# Antibody substitutions at a helical face of Rap guanine nucleotide exchange factor 2

The antibody covers a mostly helical surface on the N-terminal Ras-GEF domain of human Rap guanine nucleotide exchange factor 2. One stretch, rich in charged side chains, lies under the heavy chain. Another, near the domain's C terminus, offers the light chain an arginine, an asparagine and an aliphatic patch.

Target sequence: KGHIVIKGTSERLTMHLVEEHSVVDPTFIEDFLLTYRTFLSSPMEVGKKLLEWFNDPSLRDKVTRVVLLWVNNHFNDFEGDPAMTRFLEEFENNLEREKMGGHLRLLNIACAAK

Starting Fv: VH: QVQLVQSGAEVKKPGASVKVSCKASGYTFTNHYIHWVRQAPGQGLEWMGRILPYDGYTKYAPRLQDRVTMTRDTSTSTVYMELSSLRSEDTAVYYCARQKNFFEIDYWGQGTTVTVSS VL: DVVMTQSPLSLPVTLGQPASISCKSSQSDLNPLVRYLIHWFQQRPGQSPRRLIYKGTNRASGVPDRFSGSGSGTDFTLKISRVEAEDVGVYYCMQGTMSPFTFGQGTRLEIK

Modelled complex:
């Protein structure tokens, strides 16, 4: 019985977003996004880590998938929160800097669809 | 009701600077970007940049980034756009506009005419 | 920068007749949802622009139902089913896909 949710500090749970996920825990990202508010005080705690991890090329694709899933499935975490509005702007700037125009357009479409 | 009220018309000489104000009311000032868009006589609209009043974060159009500065004063719910090293081609009506949601500009100020002439 | 190209640039129309304005994006992305990033503004003579159509097809509050937006891919259209005197002005499309945000050149609608 693989238990794929790692119990631990909020920091350890957040770090698991960018760790390699096995077949045993294929839904961890969505489960984290559904539940992080029970152990983190604000969405921006997650946002800060994602911005930091984006600078590591080996984590960049995973981080980008997390952000897209967050916007698509949990947009209420961004509405009415100017810190998260700024987070999205910084993330868009990062995508542009790294010449990830395809991902940037997907993010903009996802935000606009809301 | 959302309202954006801009400062009055300005006449400037080339090389000077101009600072236009935009006072917001009817909504939570810090939560929405304010954009600046200008329109030269007989011409279309040109996006200049935006500011998020929450923390003052700005993004400027690359063409103007060396000459434009946007600031805000949260105690008066006012944003400012300053354009330096003015040239005759900067003669335009300058508008502030509120962003409701991502990429949705919904309310515009009345416009401020800036004339640059010797 | 994403270039938005409007046609026609001048549109004389007889009162009561339909009008159609085209807006084409230089974006190569053919995702059908790009229309959510296209907006239309109306600027009546002597006035500030006002939001007319947002996210491609949605009428802003207070906009008559004779206005409609459509399109997909890189081609978007604003239609007025029956032009009225109050519709005189310049119409702009705008893209919000990428910074800097950019407007079409404008289409001046006039009554013949």

Structures and effects on binding are all computed here, and none is measured. The prefixes H: and L: mark the antibody's heavy and light chains, target residues have no prefix, and numbering is sequential along each chain. Every round is compared with the parent sequence, the best design up to that point.

## Round 1: H:N31F + H:Y54V + L:T97Q

Predicted affinity decreases sharply with H:N31F + H:Y54V + L:T97Q. In the parent, H:Asn31 and H:Tyr54 sit against Pro82, the tyrosine also covers Ala83, and L:Thr97 meets Arg105 while its backbone hydrogen-bonds to Asn108. The variant has no reliable placement, and the loss cannot be assigned to any one substitution.

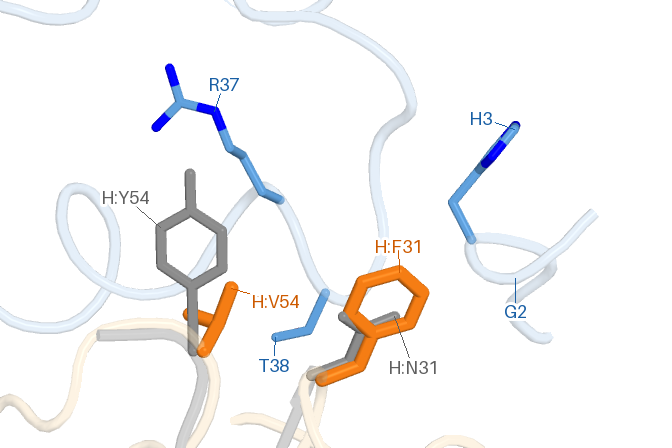
H:N31F and H:Y54V, with the old binder laid onto the new pose, old side chains in gray, new ones in orange and target residues Gly2, His3, Arg37 and Thr38 in blue. Dashes in these pictures mark polar contacts in a single prediction; the description keeps to bonds found in a majority of the models.

## Round 2: H:F103H

H:F103H, in CDR-H3, scores far above the parent sequence and is carried forward. The phenylalanine rests on Asn108, whereas the histidine only grazes Asn108 and Glu92. Its neighbour H:Phe102 leaves Phe75 and Leu88 for Glu92, Asn108 and Ala112. A smaller, polar ring plausibly suits these polar surroundings and lets that neighbour settle differently.

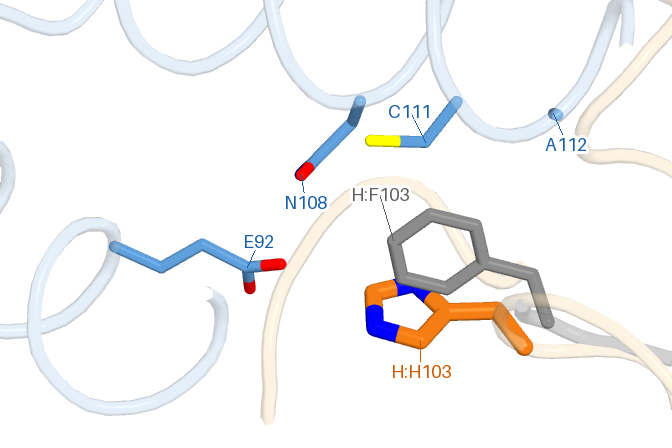
H:F103H with Glu92, Asn108, Cys111 and Ala112.

## Round 3: L:V34L

Predicted binding is essentially unchanged by L:V34L, so valine stays. This CDR-L1 valine scarcely reaches Ile109, while the longer leucine lies against both Ile109 and Arg105. Losses elsewhere may offset that gain, since H:Leu52 leaves Thr85 and Arg86, and L:Tyr36 leaves Ala112.

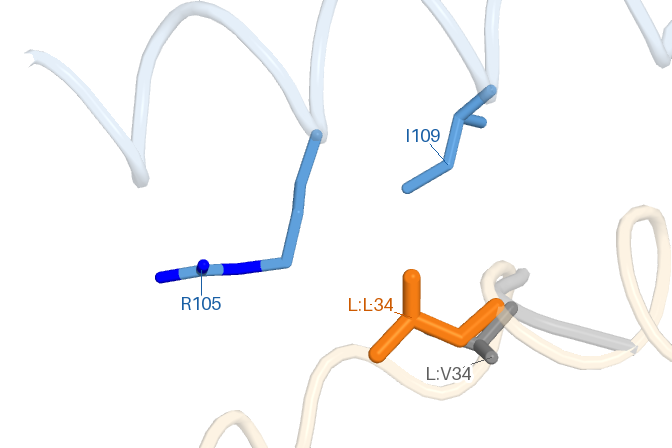
L:V34L beside Arg105 and Ile109.

## Round 4: H:N31Q

H:N31Q scores slightly below the parent sequence. The longer amide in CDR-H1 keeps the Pro82 contact and adds a hydrogen bond to the Gly80 backbone. However, the hydrogen bonds from H:Tyr33 to Glu89 and from L:Lys55 to the Lys114 backbone disappear, which may outweigh the local gain.

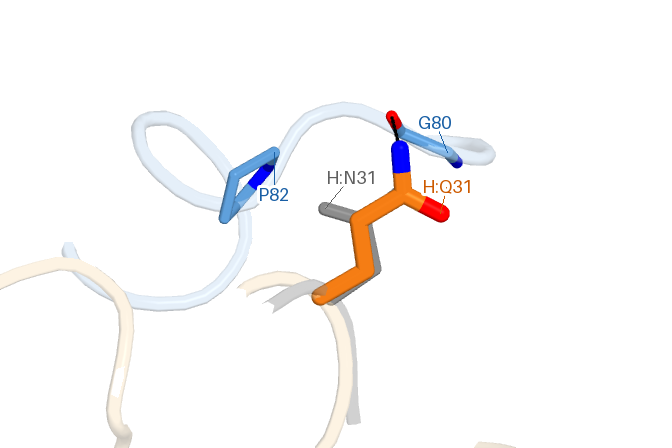
H:N31Q with Gly80 and Pro82.

## Round 5: H:Y54N + L:D29Y + L:T97H

With H:Y54N + L:D29Y + L:T97H, the antibody is much less likely to bind, by the model. The set removes the ring covering Pro82 and Ala83, takes away the carboxylate paired with Arg105, and enlarges a residue whose backbone bonds to Asn108. Any of these could matter, and no dependable pose emerges.

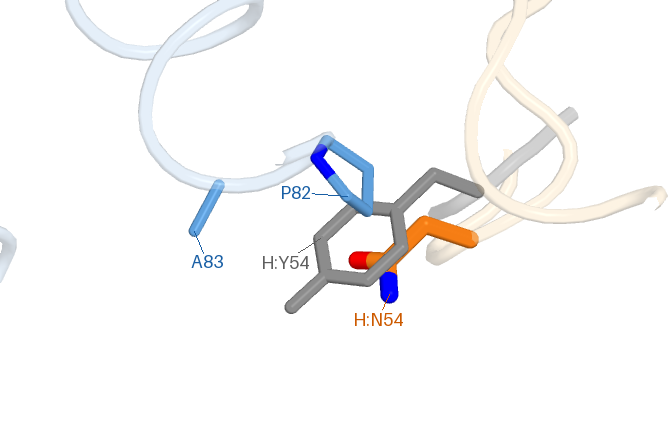
H:Y54N beside Pro82 and Ala83.

## Round 6: H:F102L

H:F102L is predicted to impair binding severely. The phenylalanine spans Glu92, Asn108, Cys111 and Ala112; leucine keeps only Cys111 of these and picks up Leu88. H:His103 gains hydrogen bonds to Glu92 and Asn108, but they do not compensate. The broad, flat ring probably fills this site in a way a branched side chain cannot.

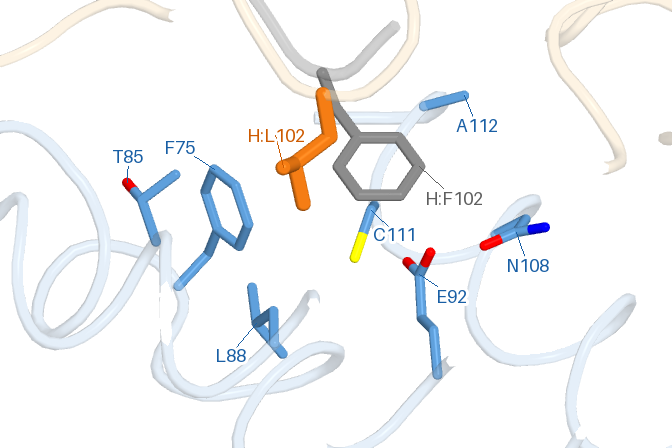
H:F102L among Phe75, Thr85, Leu88, Glu92, Asn108, Cys111 and Ala112.

## Round 7: L:Y36I + L:L37H + L:T97L

Predicted binding is greatly reduced by L:Y36I + L:L37H + L:T97L. In the parent, these positions together engage Asn108, Ile109, Ala112 and Ala113. Putting a polar histidine where L:Leu37 meets the aliphatic patch is one possible cause, but the pose is uncertain and the substitutions are not separated.

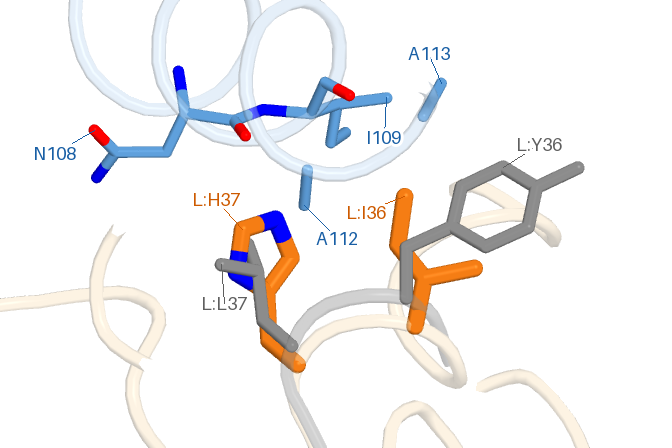
L:L37H and L:Y36I with Asn108, Ile109, Ala112 and Ala113.

## Round 8: H:N31K + L:D29S + L:Y36F

The combination H:N31K + L:D29S + L:Y36F scores far below the parent sequence. Lysine brings a long, charged side chain to the position beside Pro82, serine cannot form the salt bridge to Arg105, and the ring over Ala112 and Ala113 loses its hydroxyl. The model cannot place this variant with confidence, so its contacts are unknown.

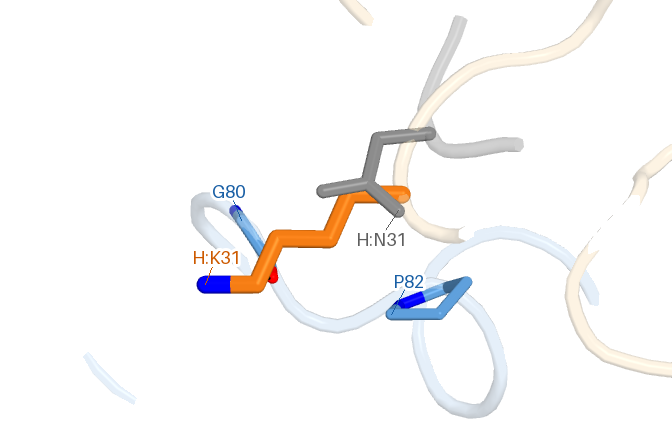
H:N31K with Gly80 and Pro82.

## Round 9: L:Y36F

Predicted affinity decreases with L:Y36F alone. Phenylalanine covers Ala112 and Ala113 just as tyrosine does, so the local contacts do not explain the result. Changes across the interface may contribute: H:Lys59 loses its salt bridge to Glu96, and H:Phe102 trades Glu92 for Leu88.

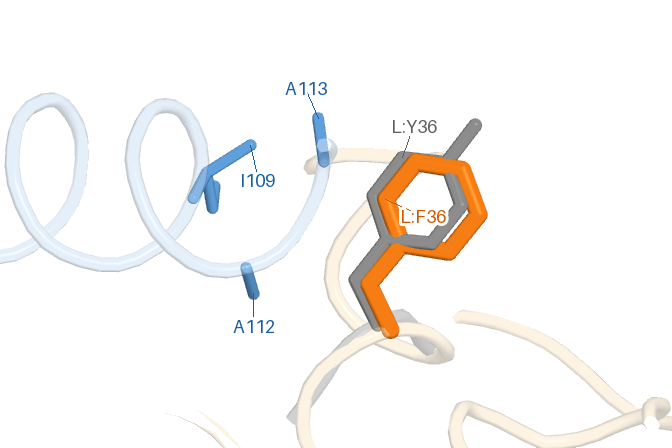
L:Y36F beside Ile109, Ala112 and Ala113.

## Round 10: L:Y36L

L:Y36L makes binding much less likely, by the model. A shorter, branched side chain replaces the CDR-L1 ring that lies over Ala112 and Ala113, and no trustworthy pose results. In this parent, tyrosine is preferred to both phenylalanine and leucine, perhaps for its longer reach.

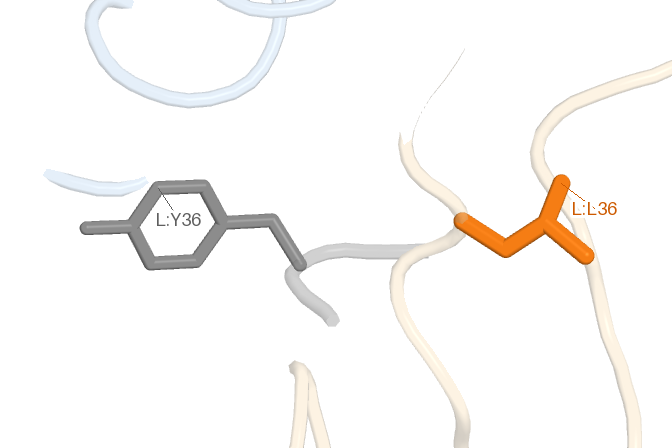
L:Y36L, with the old binder laid onto the new pose and no target residue near enough to be drawn.

## Round 11: H:Y57Q + H:F102H + H:H103R

H:Y57Q + H:F102H + H:H103R lowers predicted affinity steeply. The set removes the tyrosine lying along Arg86 and Glu89, makes the ring against Cys111 and Ala112 polar, and puts a long cation in place of the lightly engaged histidine. Round 6 makes the loss of H:Phe102 a reasonable suspect, though the uncertain structure cannot confirm it.

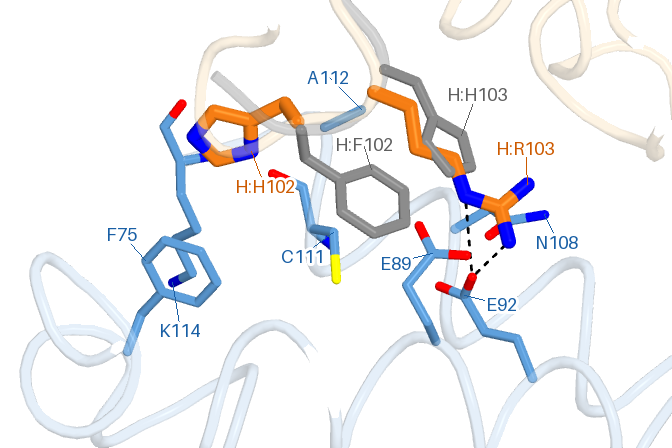
H:F102H and H:H103R with Phe75, Glu89, Glu92, Asn108, Cys111, Ala112 and Lys114.

## Round 12: H:N31T

H:N31T scores about level with the parent sequence and is not kept. Threonine touches Pro82 as asparagine does, while in the light chain L:Tyr36 takes over an Ile109 contact from L:Asn31. Either small polar side chain seems adequate beside the proline.

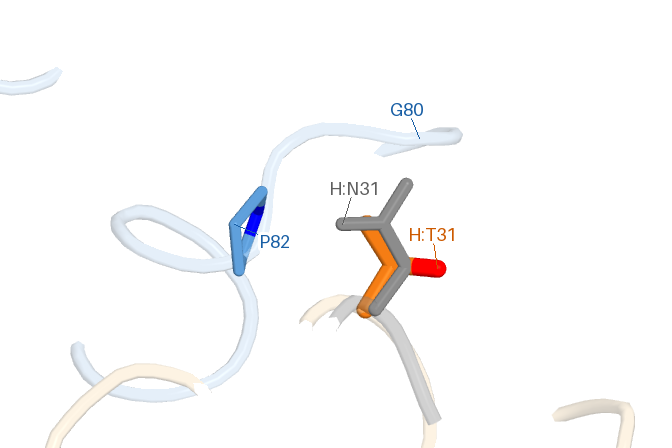
H:N31T beside Gly80 and Pro82.

## Round 13: H:Y57E

Predicted binding is strongly reduced by H:Y57E. This CDR-H2 tyrosine lies along Arg86 and Glu89 and hydrogen-bonds to Asn93. Glutamate gives up the aromatic surface and would bring negative charge close to Glu89. Lost packing and repulsion are both plausible, but the variant has no reliable pose in which to check them.

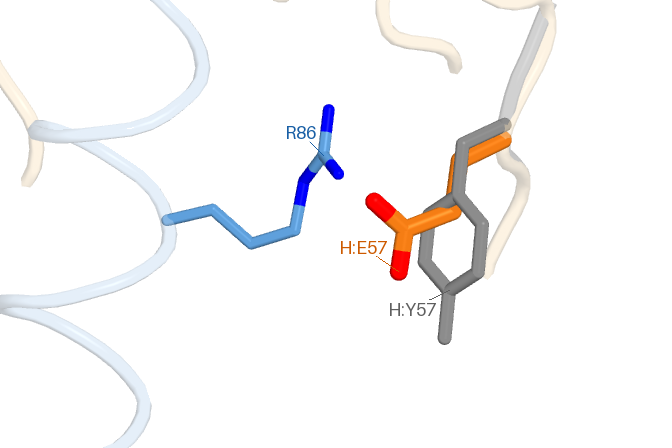
H:Y57E with Arg86, the old binder superposed on the new pose.

## Round 14: L:K55V

L:K55V scores far below the parent sequence. From CDR-L2, the lysine donates hydrogen bonds to the backbone of Ala112 and Lys114, at a helix end where positive charge is generally welcome. Valine has neither the reach nor the donor group, which may be why the model finds no convincing placement.

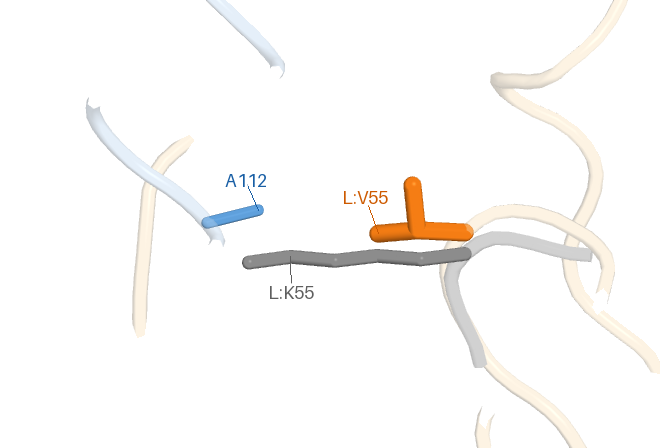
L:K55V with Ala112, the old binder laid onto the new pose.

## Round 15: H:D55W + L:D29M + L:N31V

A large decrease in predicted affinity follows H:D55W + L:D29M + L:N31V. The parent's aspartates pair with Arg86 and Arg105, respectively, and L:Asn31 touches Ile109. Leaving those arginines without their charge partners is a likely cost, although the pose is unresolved and none of these substitutions is tested alone.

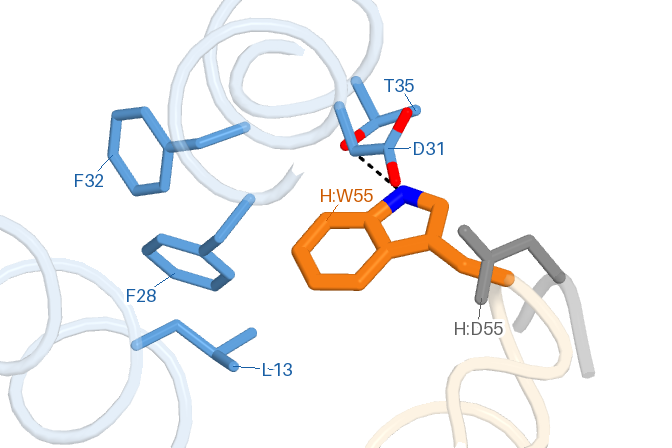
H:D55W with Leu13, Phe28, Asp31, Phe32 and Thr35, the old binder superposed on the new pose.

## Round 16: H:Y33L + L:L33Y + L:Y36L

Predicted binding is improved by H:Y33L + L:L33Y + L:Y36L, and this variant becomes the parent sequence. H:Leu33 rests against Glu89, replacing a tyrosine that hydrogen-bonds to it and touches Thr85. L:Tyr33 keeps the Ile109 contact, and L:Leu36 holds Ala113 but not Ala112.

H:Arg50 also gains a salt bridge to Glu92, possibly because the smaller H:Leu33 leaves it room. L:Y36L, so damaging alone in round 10, is accommodated here, so its effect depends on the rest of the sequence.

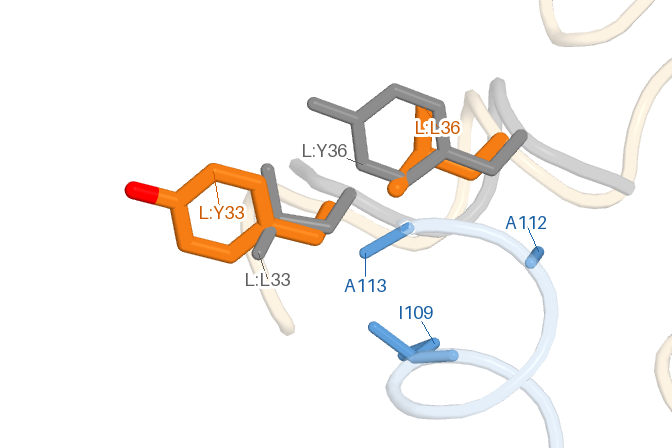
L:Y36L and L:L33Y with Ile109, Ala112 and Ala113.

## Round 17: H:H103N

H:H103N is predicted to impair binding greatly. In this parent the histidine hydrogen-bonds to Glu92; asparagine instead touches Ala112, and the pose shifts. H:Phe102 moves off Asn108 and onto Phe75, Phe78 and Thr85, while H:Leu33 loses Glu89. Taken with round 2, this suggests that histidine's particular shape and polarity help keep H:Phe102 seated.

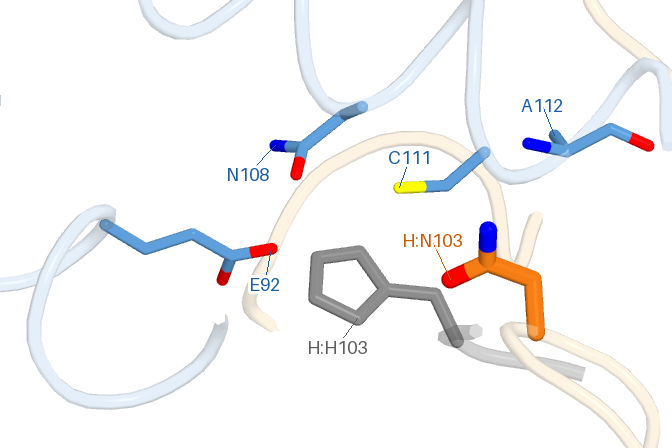
H:H103N with Glu92, Asn108, Cys111 and Ala112.

## Round 18: L:Y33L

Predicted affinity increases with L:Y33L, and this return to the starting residue is kept. Either side chain contacts Ile109, but with leucine, H:Phe102 and L:Leu37 regain Ala112 and L:Met98 meets Arg105. The smaller residue may let the surrounding loops sit closer. This variant differs from that of round 10 only by H:Y33L, which identifies that substitution as enough to make L:Leu36 workable in the model.

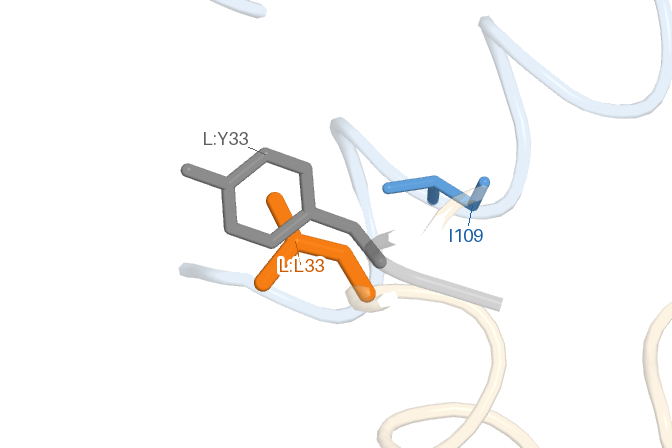
L:Y33L beside Ile109.

## The best design and what this target favors

The round 18 variant is the best of the series. It carries H:Y33L + H:F103H + L:Y36L, scores far above the starting design and has a confidently predicted interface.

Final Fv: VH: QVQLVQSGAEVKKPGASVKVSCKASGYTFTNHLIHWVRQAPGQGLEWMGRILPYDGYTKYAPRLQDRVTMTRDTSTSTVYMELSSLRSEDTAVYYCARQKNFHEIDYWGQGTTVTVSS VL: DVVMTQSPLSLPVTLGQPASISCKSSQSDLNPLVRLLIHWFQQRPGQSPRRLIYKGTNRASGVPDRFSGSGSGTDFTLKISRVEAEDVGVYYCMQGTMSPFTFGQGTRLEIK

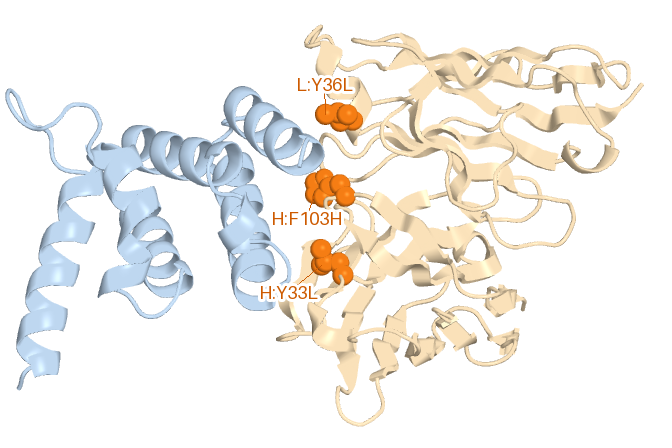
The whole final complex, with the target in pale blue, the binder in pale orange and the side chains that differ from the start as orange spheres.

The predictions favor a hydrophobic aromatic ring, H:Phe102, against Glu92, Asn108, Cys111 and Ala112, with the polar ring of H:His103 beside it bonding to Glu92. Along the charged stretch they favor H:Tyr57, which combines packing with a hydrogen bond to Asn93, and a small polar residue such as H:Asn31 beside Pro82. At the target's C terminus they favor the long donor side chain of L:Lys55.

The best design also matches charges: H:Arg50 with Glu89 and Glu92, H:Lys59 with Glu96, H:Asp55 with Arg86, and L:Asp29 with Arg105. Support for these pairs, and for H:Tyr54 over Pro82 and Ala83, is less direct because none is changed alone. The aliphatic patch of Ile109, Ala112 and Ala113 takes L:Leu33, L:Leu36 and L:Leu37, though L:Leu36 is favored only alongside H:Leu33; with H:Tyr33, the preference is for L:Tyr36.

The predictions argue against exchanging H:Phe102 for leucine, H:His103 for phenylalanine or asparagine, H:Tyr57 for glutamate, or L:Lys55 for valine. They also give little reason to enlarge the side chains facing Pro82 or Ile109, where added bulk tends to come with lost contacts elsewhere.